The target here is a DUF2293 domain-containing protein from Lentisphaerota, and the binder is a nanobody; both are numbered straight along the chains shown, not by an antibody scheme.

Target: MTMKKPAATPETIAVIDRENGLWYQGKTVTPPAGWKFLPSGDAALTRRVKLAGPHWVVNTFYRNKLSAIGLWAPADIIAAEKTRRKQELASPEYQKRLAASRRQRDKKQARYADEFRAAVLAFLDFAPKWSAVAERLADAVTEHAVPVGSGTVARTERISIEERAEAAVIAWMRHQTSNYDKMSVAHISGERRRVRHEINLESRFVLKEYRRGWDVDQRSCPLAKALRRFDREKDRQSD

Starting nanobody: QVQLQESGGGLVQPGGSLRLSCAASGTKYLSNAVGWYRQAPGKERELVASIFRFFGTNYAESVEGRFTISRDNVKNTLYLQMNSLKPEDTAMYYCRDYFSESWGQGTQVTVSS

Predicted starting complex, target first:
Amino acid sequence: MTMKKPAATPETIAVIDRENGLWYQGKTVTPPAGWKFLPSGDAALTRRVKLAGPHWVVNTFYRNKLSAIGLWAPADIIAAEKTRRKQELASPEYQKRLAASRRQRDKKQARYADEFRAAVLAFLDFAPKWSAVAERLADAVTEHAVPVGSGTVARTERISIEERAEAAVIAWMRHQTSNYDKMSVAHISGERRRVRHEINLESRFVLKEYRRGWDVDQRSCPLAKALRRFDREKDRQSD
Amino acid sequence: QVQLQESGGGLVQPGGSLRLSCAASGTKYLSNAVGWYRQAPGKERELVASIFRFFGTNYAESVEGRFTISRDNVKNTLYLQMNSLKPEDTAMYYCRDYFSESWGQGTQVTVSS
Repeated sequence: MTMKKPAATPETIAVIDRENGLWYQGKTVTPPAGWKFLPSGDAALTRRVKLAGPHWVVNTFYRNKLSAIGLWAPADIIAAEKTRRKQELASPEYQKRLAASRRQRDKKQARYADEFRAAVLAFLDFAPKWSAVAERLADAVTEHAVPVGSGTVARTERISIEERAEAAVIAWMRHQTSNYDKMSVAHISGERRRVRHEINLESRFVLKEYRRGWDVDQRSCPLAKALRRFDREKDRQSD
Repeated sequence: QVQLQESGGGLVQPGGSLRLSCAASGTKYLSNAVGWYRQAPGKERELVASIFRFFGTNYAESVEGRFTISRDNVKNTLYLQMNSLKPEDTAMYYCRDYFSESWGQGTQVTVSS
């Protein structure tokens, strides 16, 4: 038990917010006179206030995790940085940078979507007579797995793009053509892996018909039905 | 190797009915993914009907409402009930087990007045 305390509280510390006050090294502390609380929410503003002078980072426990909820810092520093931030956000130069950053991120995601789509088409390997069906399926799978412009983070590259494409096609077909997601856990709890494997094999059997180049009735085929259903659901959601 | 044997074909008048059967031989069983195909002279083999455990039952548009695919797991037999037969249904009919990639030898169906 180390109860001895330094003679003075440092100007920049981290404190814990509790019901009975702010705590530092086992004792309650009070922010210096002339300081004000800046809630978290604008990371750029928070960083600038931290860099501009002394500050106390305020943390709290929530569900056994320590989370920063804001800062105590000199009120004049907070006011000055808020004014500078407001002017910057209104500036044409900042708006151009922000737009350019968004465009670059979207461009990178679009390039990945193009590469992913090509990998899907390569995996499908449909006979030429079925190229239109292959293109539709590749579009549907890619849109689901790599949504561009949504703000969604691109998939990791831990496995090859070919493996990701294959997995995406098989998962898409499993979810679009079966009741797998609606099956009771109790009914399949001991055999969940076997059920998924068998559904995946059924998906591959359907794909093989298109690779062979045989006539496939587009009104009755499970894949063709799934594609029409997917297109209808997409149109409904876009409204 | 699963051996499949089709039976029940024959000559029938337009509007008539036939029931095709497909049995697996030996100690092997039909898988959960099975189907019927047909091949008319000069044409490629085409799907007629299929049963998937999870993707359900599927029919070619040309036979929907007239043909019924079914299976009897106790008898280890796949069936195709063909009603309202038309001359364009004339073909060699084949049984398919998707897991084993096995085909039967086929049974001829001829629809002619």

Everything said below about structure or binding comes from computed models of the complex, judged at the interface, and nothing was measured in a lab.

Round 1 changed three residues of the starting nanobody at once: F52R, F54V and Y59H, all in CDR2. The starting design had no reliably modelled position on the target, so there is no saying what Phe52, Phe54 or Tyr59 touched. The combination is predicted to impair binding, and the starting design stayed as the reference. The new side chains had no dependable placement either. Two large aromatic groups were lost from the loop, which may have cost it greasy surface, but the three effects can't be separated.

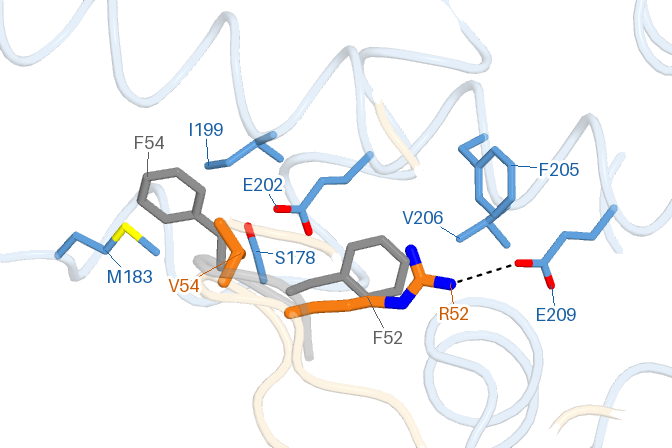
Close-up of F52R and F54V, with the old side chains in gray, the new ones in orange and the target's Ser178, Met183, Ile199, Glu202, Phe205, Val206 and Glu209 in blue. Dashes in these pictures mark polar contacts in a single prediction; the text goes by what most predictions agree on, which may be fewer bonds.

Round 2 made a single mutation, F52A, which trims the Phe52 ring back to a methyl group. Its contacts in the reference were still unknown. The modelled interaction got weaker, so Phe52 was kept. Ala52 had no trustworthy contacts to inspect; the simplest inference is that a small side chain offers much less nonpolar surface than phenylalanine.

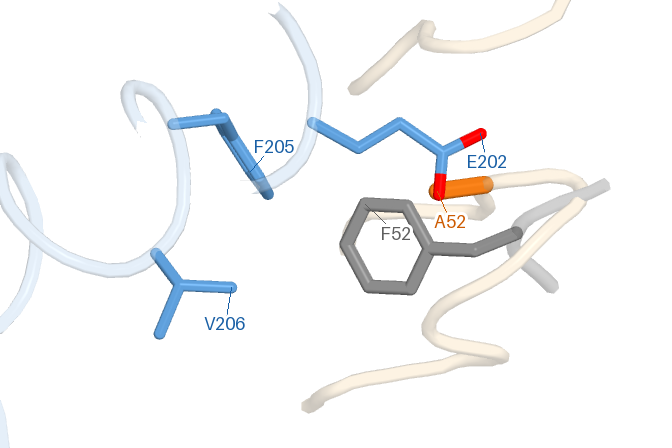
Close-up of F52A with the target's Glu202, Phe205 and Val206.

Round 3 turned to the neighbouring aromatic with F54W, swapping one ring for a bigger one. Again, nothing certain could be said about what Phe54 touched. The mutation is predicted to be harmful, and the reference was unchanged. Trp54 is still aromatic and mostly nonpolar, so its extra bulk may be the problem, though without a reliable position that remains a guess.

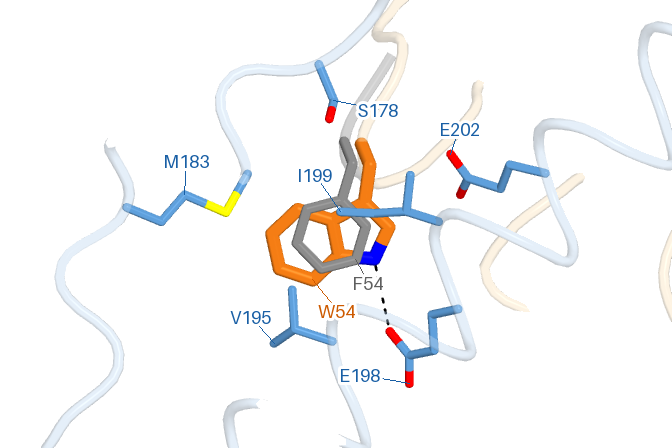
Close-up of F54W with the target's Ser178, Met183, Val195, Glu198, Ile199 and Glu202.

Round 4 combined N32K and A33L in CDR1 with Y98I in CDR3. None of the three original residues had a dependable contact in the model. Together they are predicted to impair binding, and the reference stood. The models showed no trustworthy contacts for Lys32, Leu33 or Ile98, so they don't explain the result, and no one of the three can be blamed.

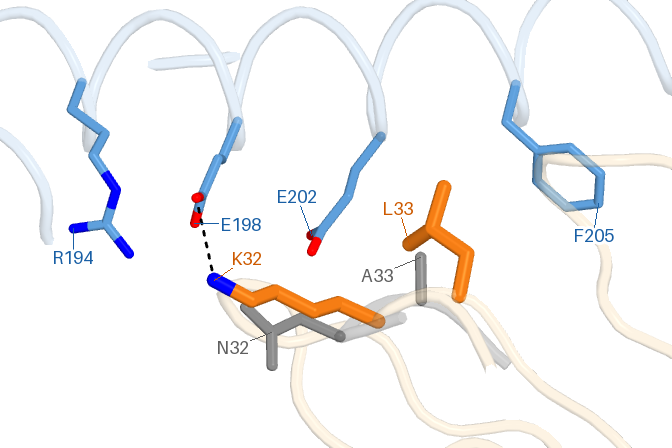
Close-up of N32K and A33L with the target's Arg194, Glu198, Glu202 and Phe205.

Round 5 tested F99R in CDR3, replacing a nonpolar ring with a long, positively charged side chain. Phe99 had no known partner. This one is predicted to improve binding, and the Arg99 design became the reference. It also came with a usable model, in which Arg99 lies against the target's Phe205. The target's helix there carries several glutamates, so a positive charge probably suits the surroundings better than a phenylalanine did.

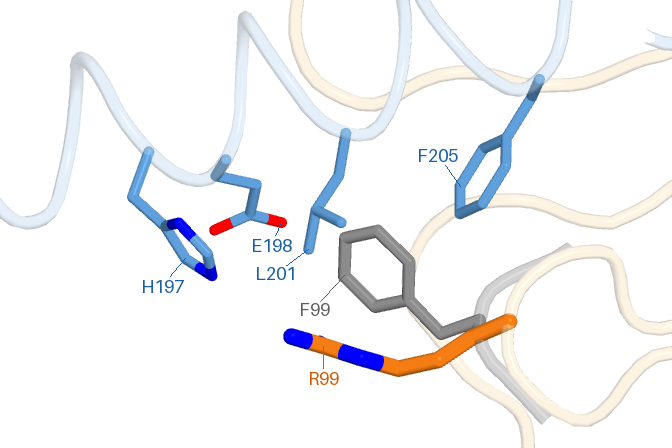
Close-up of F99R with the target's His197, Glu198, Leu201 and Phe205.

Round 6 was N58D, at the far end of CDR2. In the new reference, Asn58 rested against the target's Pro222. The swap keeps the size nearly the same but turns a neutral side chain into a negative one. It is predicted to be very harmful, and Asn58 stayed. The variant lost its reliable placement altogether. A likely reason is the charge itself: proline can't compensate it, and this target has plenty of acidic groups nearby.

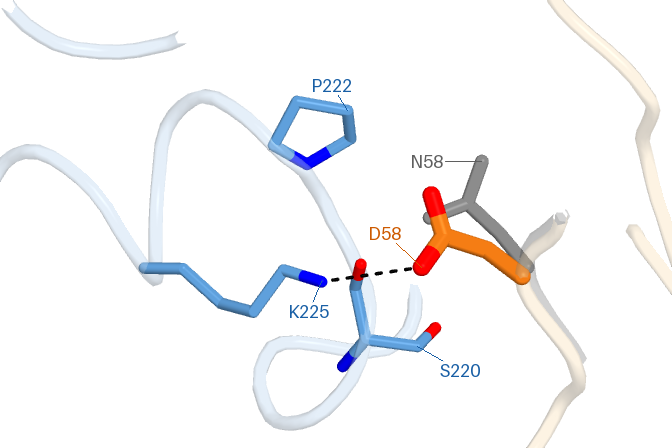
Close-up of N58D with the target's Ser220, Pro222 and Lys225.

Round 7 went back to position 52 with F52E. Now the old contacts could be seen: Phe52 sat against the target's Glu202, Phe205 and Val206. The modelled interaction got much weaker, and the reference held. Glu52 had no dependable contacts. Here a nonpolar ring gave way to a negative charge, next to two nonpolar target residues and a glutamate, and that is plausibly a poor match on both counts.

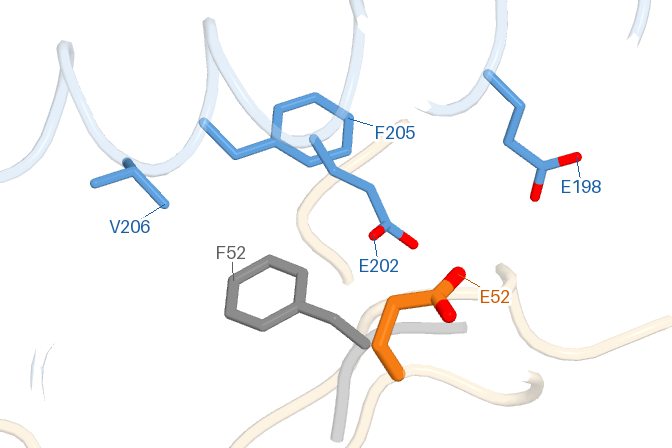
Close-up of F52E, with the variant laid onto the earlier design's pose, and the target's Glu198, Glu202, Phe205 and Val206.

Round 8 tried F54M, trading a ring for a flexible chain that is also nonpolar. In the reference, Phe54 reached the target's Met183, Val195, Glu198, Ile199 and Glu202, while its backbone hydrogen-bonded to Glu202. The mutation is predicted to impair binding severely, so Phe54 remained. No reliable contacts survived for Met54. Since methionine is itself greasy, nonpolar character alone doesn't seem to be enough; the ring's shape may matter.

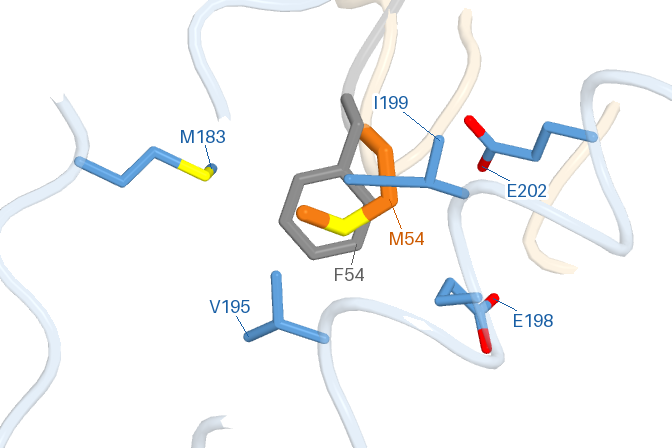
Close-up of F54M with the target's Met183, Val195, Glu198, Ile199 and Glu202.

Round 9 brought together R53Y and F55Y in CDR2 and Y98H in CDR3. Arg53 formed a salt bridge with the target's Glu198 and a hydrogen bond from its backbone to Glu202. Phe55 touched Thr177, Ser178, Ile199, Glu202, Ser203, Val206 and Pro222, with its own backbone hydrogen bond to Glu202. Tyr98 lay against Phe205 and Glu209. The trio is predicted to be very harmful, and the reference was kept. None of the new residues had a trustworthy contact. Losing arginine's charge opposite Glu198 may have contributed, but the share of each mutation is unknown.

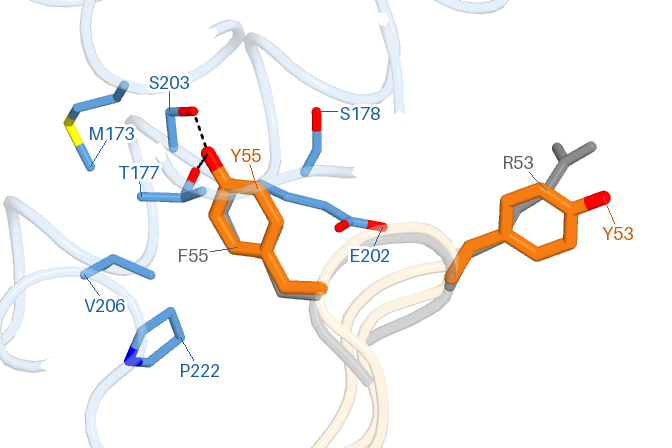
Close-up of R53Y and F55Y with the target's Met173, Thr177, Ser178, Glu202, Ser203, Val206 and Pro222.

Round 10 was another triple: F54R, Y59L and Y98F. Phe54 and Tyr98 had the contacts already described, and Tyr59 made a backbone hydrogen bond to the target's Ser220. Predicted binding dropped sharply, and the reference didn't move. The model no longer placed any of the three with confidence. Arg54 would put a charge where Phe54 had met several nonpolar residues, a plausible cost, but the other two mutations may have done damage as well.

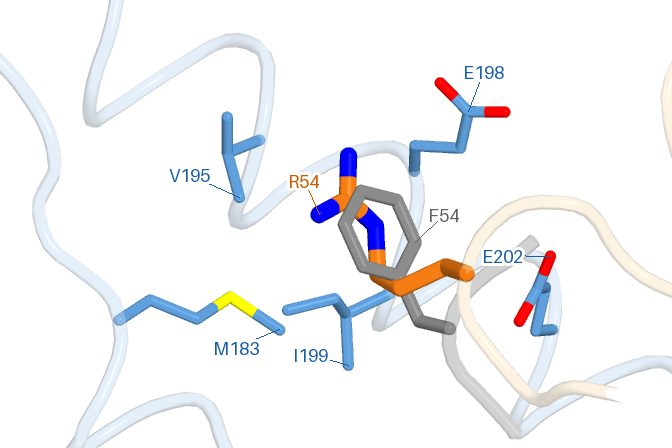
Close-up of F54R, with the variant laid onto the earlier design's pose, and the target's Met183, Val195, Glu198, Ile199 and Glu202.

Round 11 revisited position 99 with R99N, exchanging the long charged side chain, which lay against the target's Phe205, for a short neutral one. The modelled interaction got weaker, and Arg99 stayed. Asn99 still touched Phe205, so that contact can't account for the difference. The loss of positive charge beside an acidic helix is a reasonable suspect.

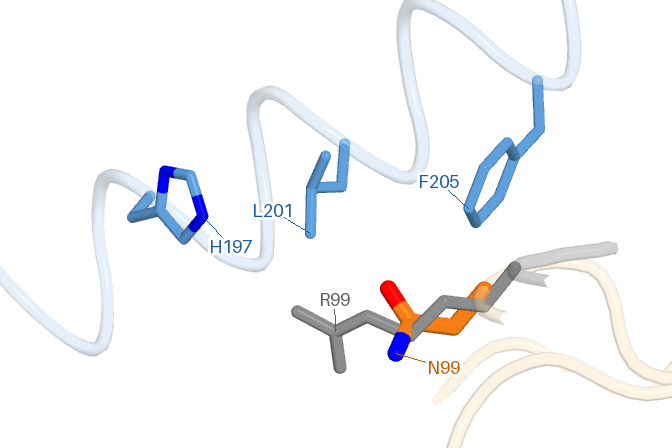
Close-up of R99N with the target's His197, Leu201 and Phe205.

Round 12 tested F55Y by itself, which amounts to adding one hydroxyl group to Phe55 and its broad set of contacts. It is predicted to be harmful, though not as drastically as the triple that had included it, and the reference was retained. Tyr55 actually gained hydrogen bonds to the target's Thr177 and Ser203 and kept the backbone one to Glu202, but it no longer touched Ile199. Perhaps the added polar group costs more in this partly nonpolar spot than the new hydrogen bonds return. It's a good reminder that more hydrogen bonds need not mean a better predicted binder.

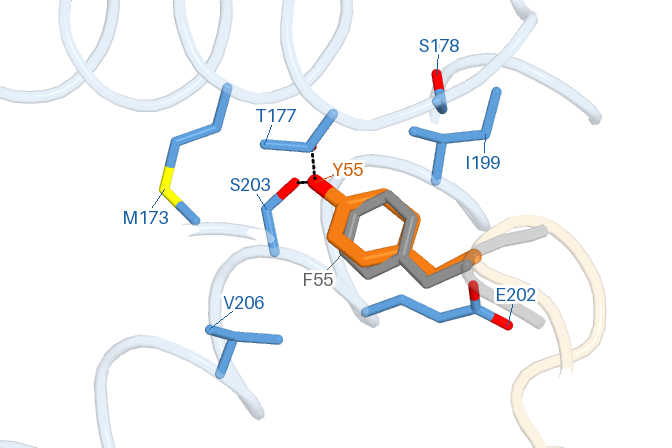
Close-up of F55Y with the target's Met173, Thr177, Ser178, Ile199, Glu202, Ser203 and Val206.

Round 13 joined F54K, N58S and R99L. The residues being replaced were Phe54 in its largely nonpolar surroundings, Asn58 against the target's Pro222, and Arg99 against Phe205. The set is predicted to impair binding badly, and the reference survived. All three positions lost their dependable contacts. The charges ended up swapped around, with a positive one at 54 and none at 99, which may be unfavorable at both places, but the round can't divide the blame.

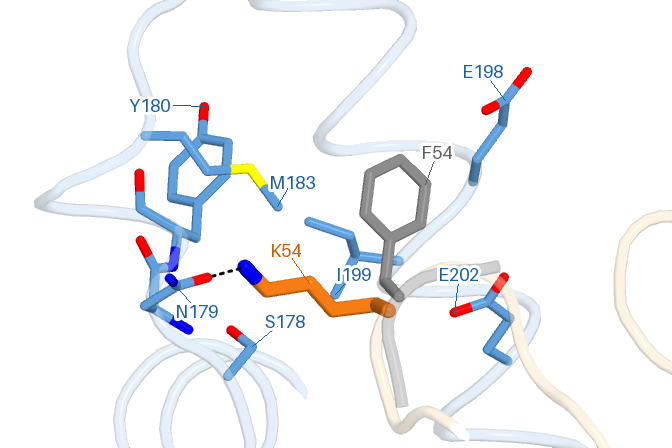
Close-up of F54K with the target's Ser178, Asn179, Tyr180, Met183, Glu198, Ile199 and Glu202.

Round 14 was F55I, replacing the ring of Phe55 with a smaller, branched, wholly nonpolar side chain. It is predicted to improve binding by a large margin, and the Ile55 design became the reference. Ile55 itself touched fewer residues, keeping Thr177, Glu202 and Pro222 along with the backbone hydrogen bond to Glu202. Elsewhere, the nanobody's Glu44 now lay against the target's Trp214 and hydrogen-bonded to the backbone of Asp215. The smaller side chain may let the rest of the nanobody settle more closely, though that is only an inference.

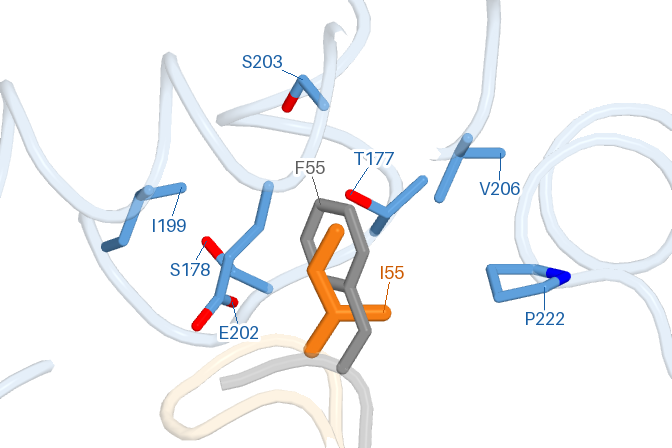
Close-up of F55I with the target's Thr177, Ser178, Ile199, Glu202, Ser203, Val206 and Pro222.

Round 15 combined Y29S in CDR1 with T57I and Y59K in CDR2. Tyr29 and Thr57 had no lasting contact with the target, while Tyr59 held its backbone hydrogen bond to Ser220. The modelled interaction got stronger, so all three mutations were carried forward. The nanobody shifted on the target. Lys59 now paired backbone to backbone with Asp217, Ile57 made slight contact with Ser220, Cys221 and Pro222, and Ser29 still touched nothing. Leu47 gained Trp214, Ser50 a hydrogen bond to Glu209, and Ile55 Ser203; in exchange, hydrogen bonds from Asn32 to Glu198 and from Tyr37 to Glu209 were lost, as was Glu44's contact with Trp214. Lysine's positive charge may suit the area around Asp217, but the three contributions can't be told apart.

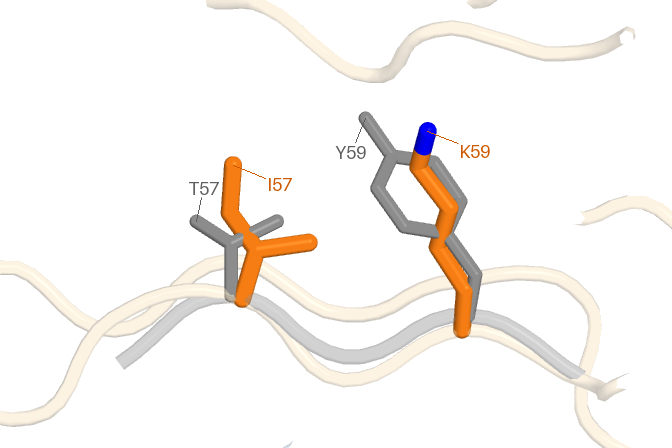
Close-up of T57I and Y59K, with the old binder laid onto the new pose and no target residue close enough to be drawn.

That last design is the overall best, with a far stronger predicted interaction than the starting nanobody. It carries F99R, F55I, Y29S, T57I and Y59K.

Final nanobody: QVQLQESGGGLVQPGGSLRLSCAASGTKSLSNAVGWYRQAPGKERELVASIFRFIGINKAESVEGRFTISRDNVKNTLYLQMNSLKPEDTAMYYCRDYRSESWGQGTQVTVSS

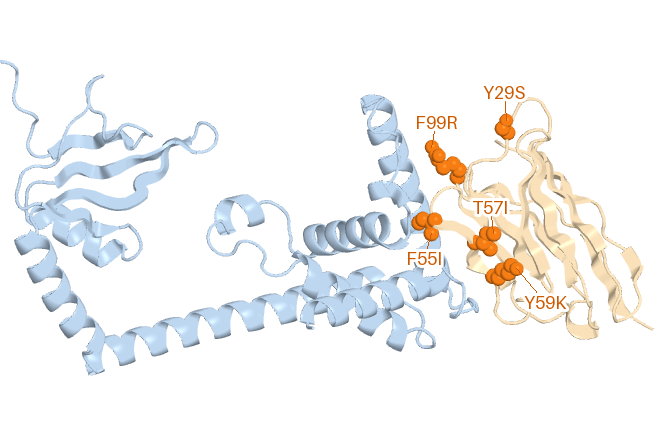
The whole final complex, with the target in pale blue, the binder in pale orange and the side chains that differ from the start as orange spheres.

So what does this target want? The predictions favor a CDR2 that presents nonpolar side chains to the helix running from Glu198 to Glu209, with positive charge placed beside it. At 52, keep phenylalanine, which meets Phe205 and Val206: alanine and glutamate each did worse alone. At 54, phenylalanine again looks best, since both tryptophan and methionine lost out alone, and valine, arginine and lysine fared no better in combinations. Position 55 prefers the smaller isoleucine to phenylalanine or tyrosine.

At 58, asparagine is favored, and it ends up hydrogen-bonded to Glu209; aspartate is clearly one to avoid, while serine was only tried in company. At 99, arginine beat phenylalanine and asparagine, and in the final model it forms a salt bridge with Glu198. Tyr98, which contacts Phe205 and Glu209, and Arg53 are sensible to keep, but their replacements were only ever tested in groups. The same doubt applies to the gains at 29, 57 and 59.

Above all, be wary of adding negative charge, because this surface already has Glu198, Glu202, Glu209 and Asp217. The final nanobody still holds its own Glu61 and Glu64 close to Asp217, a likely mismatch that no round tested.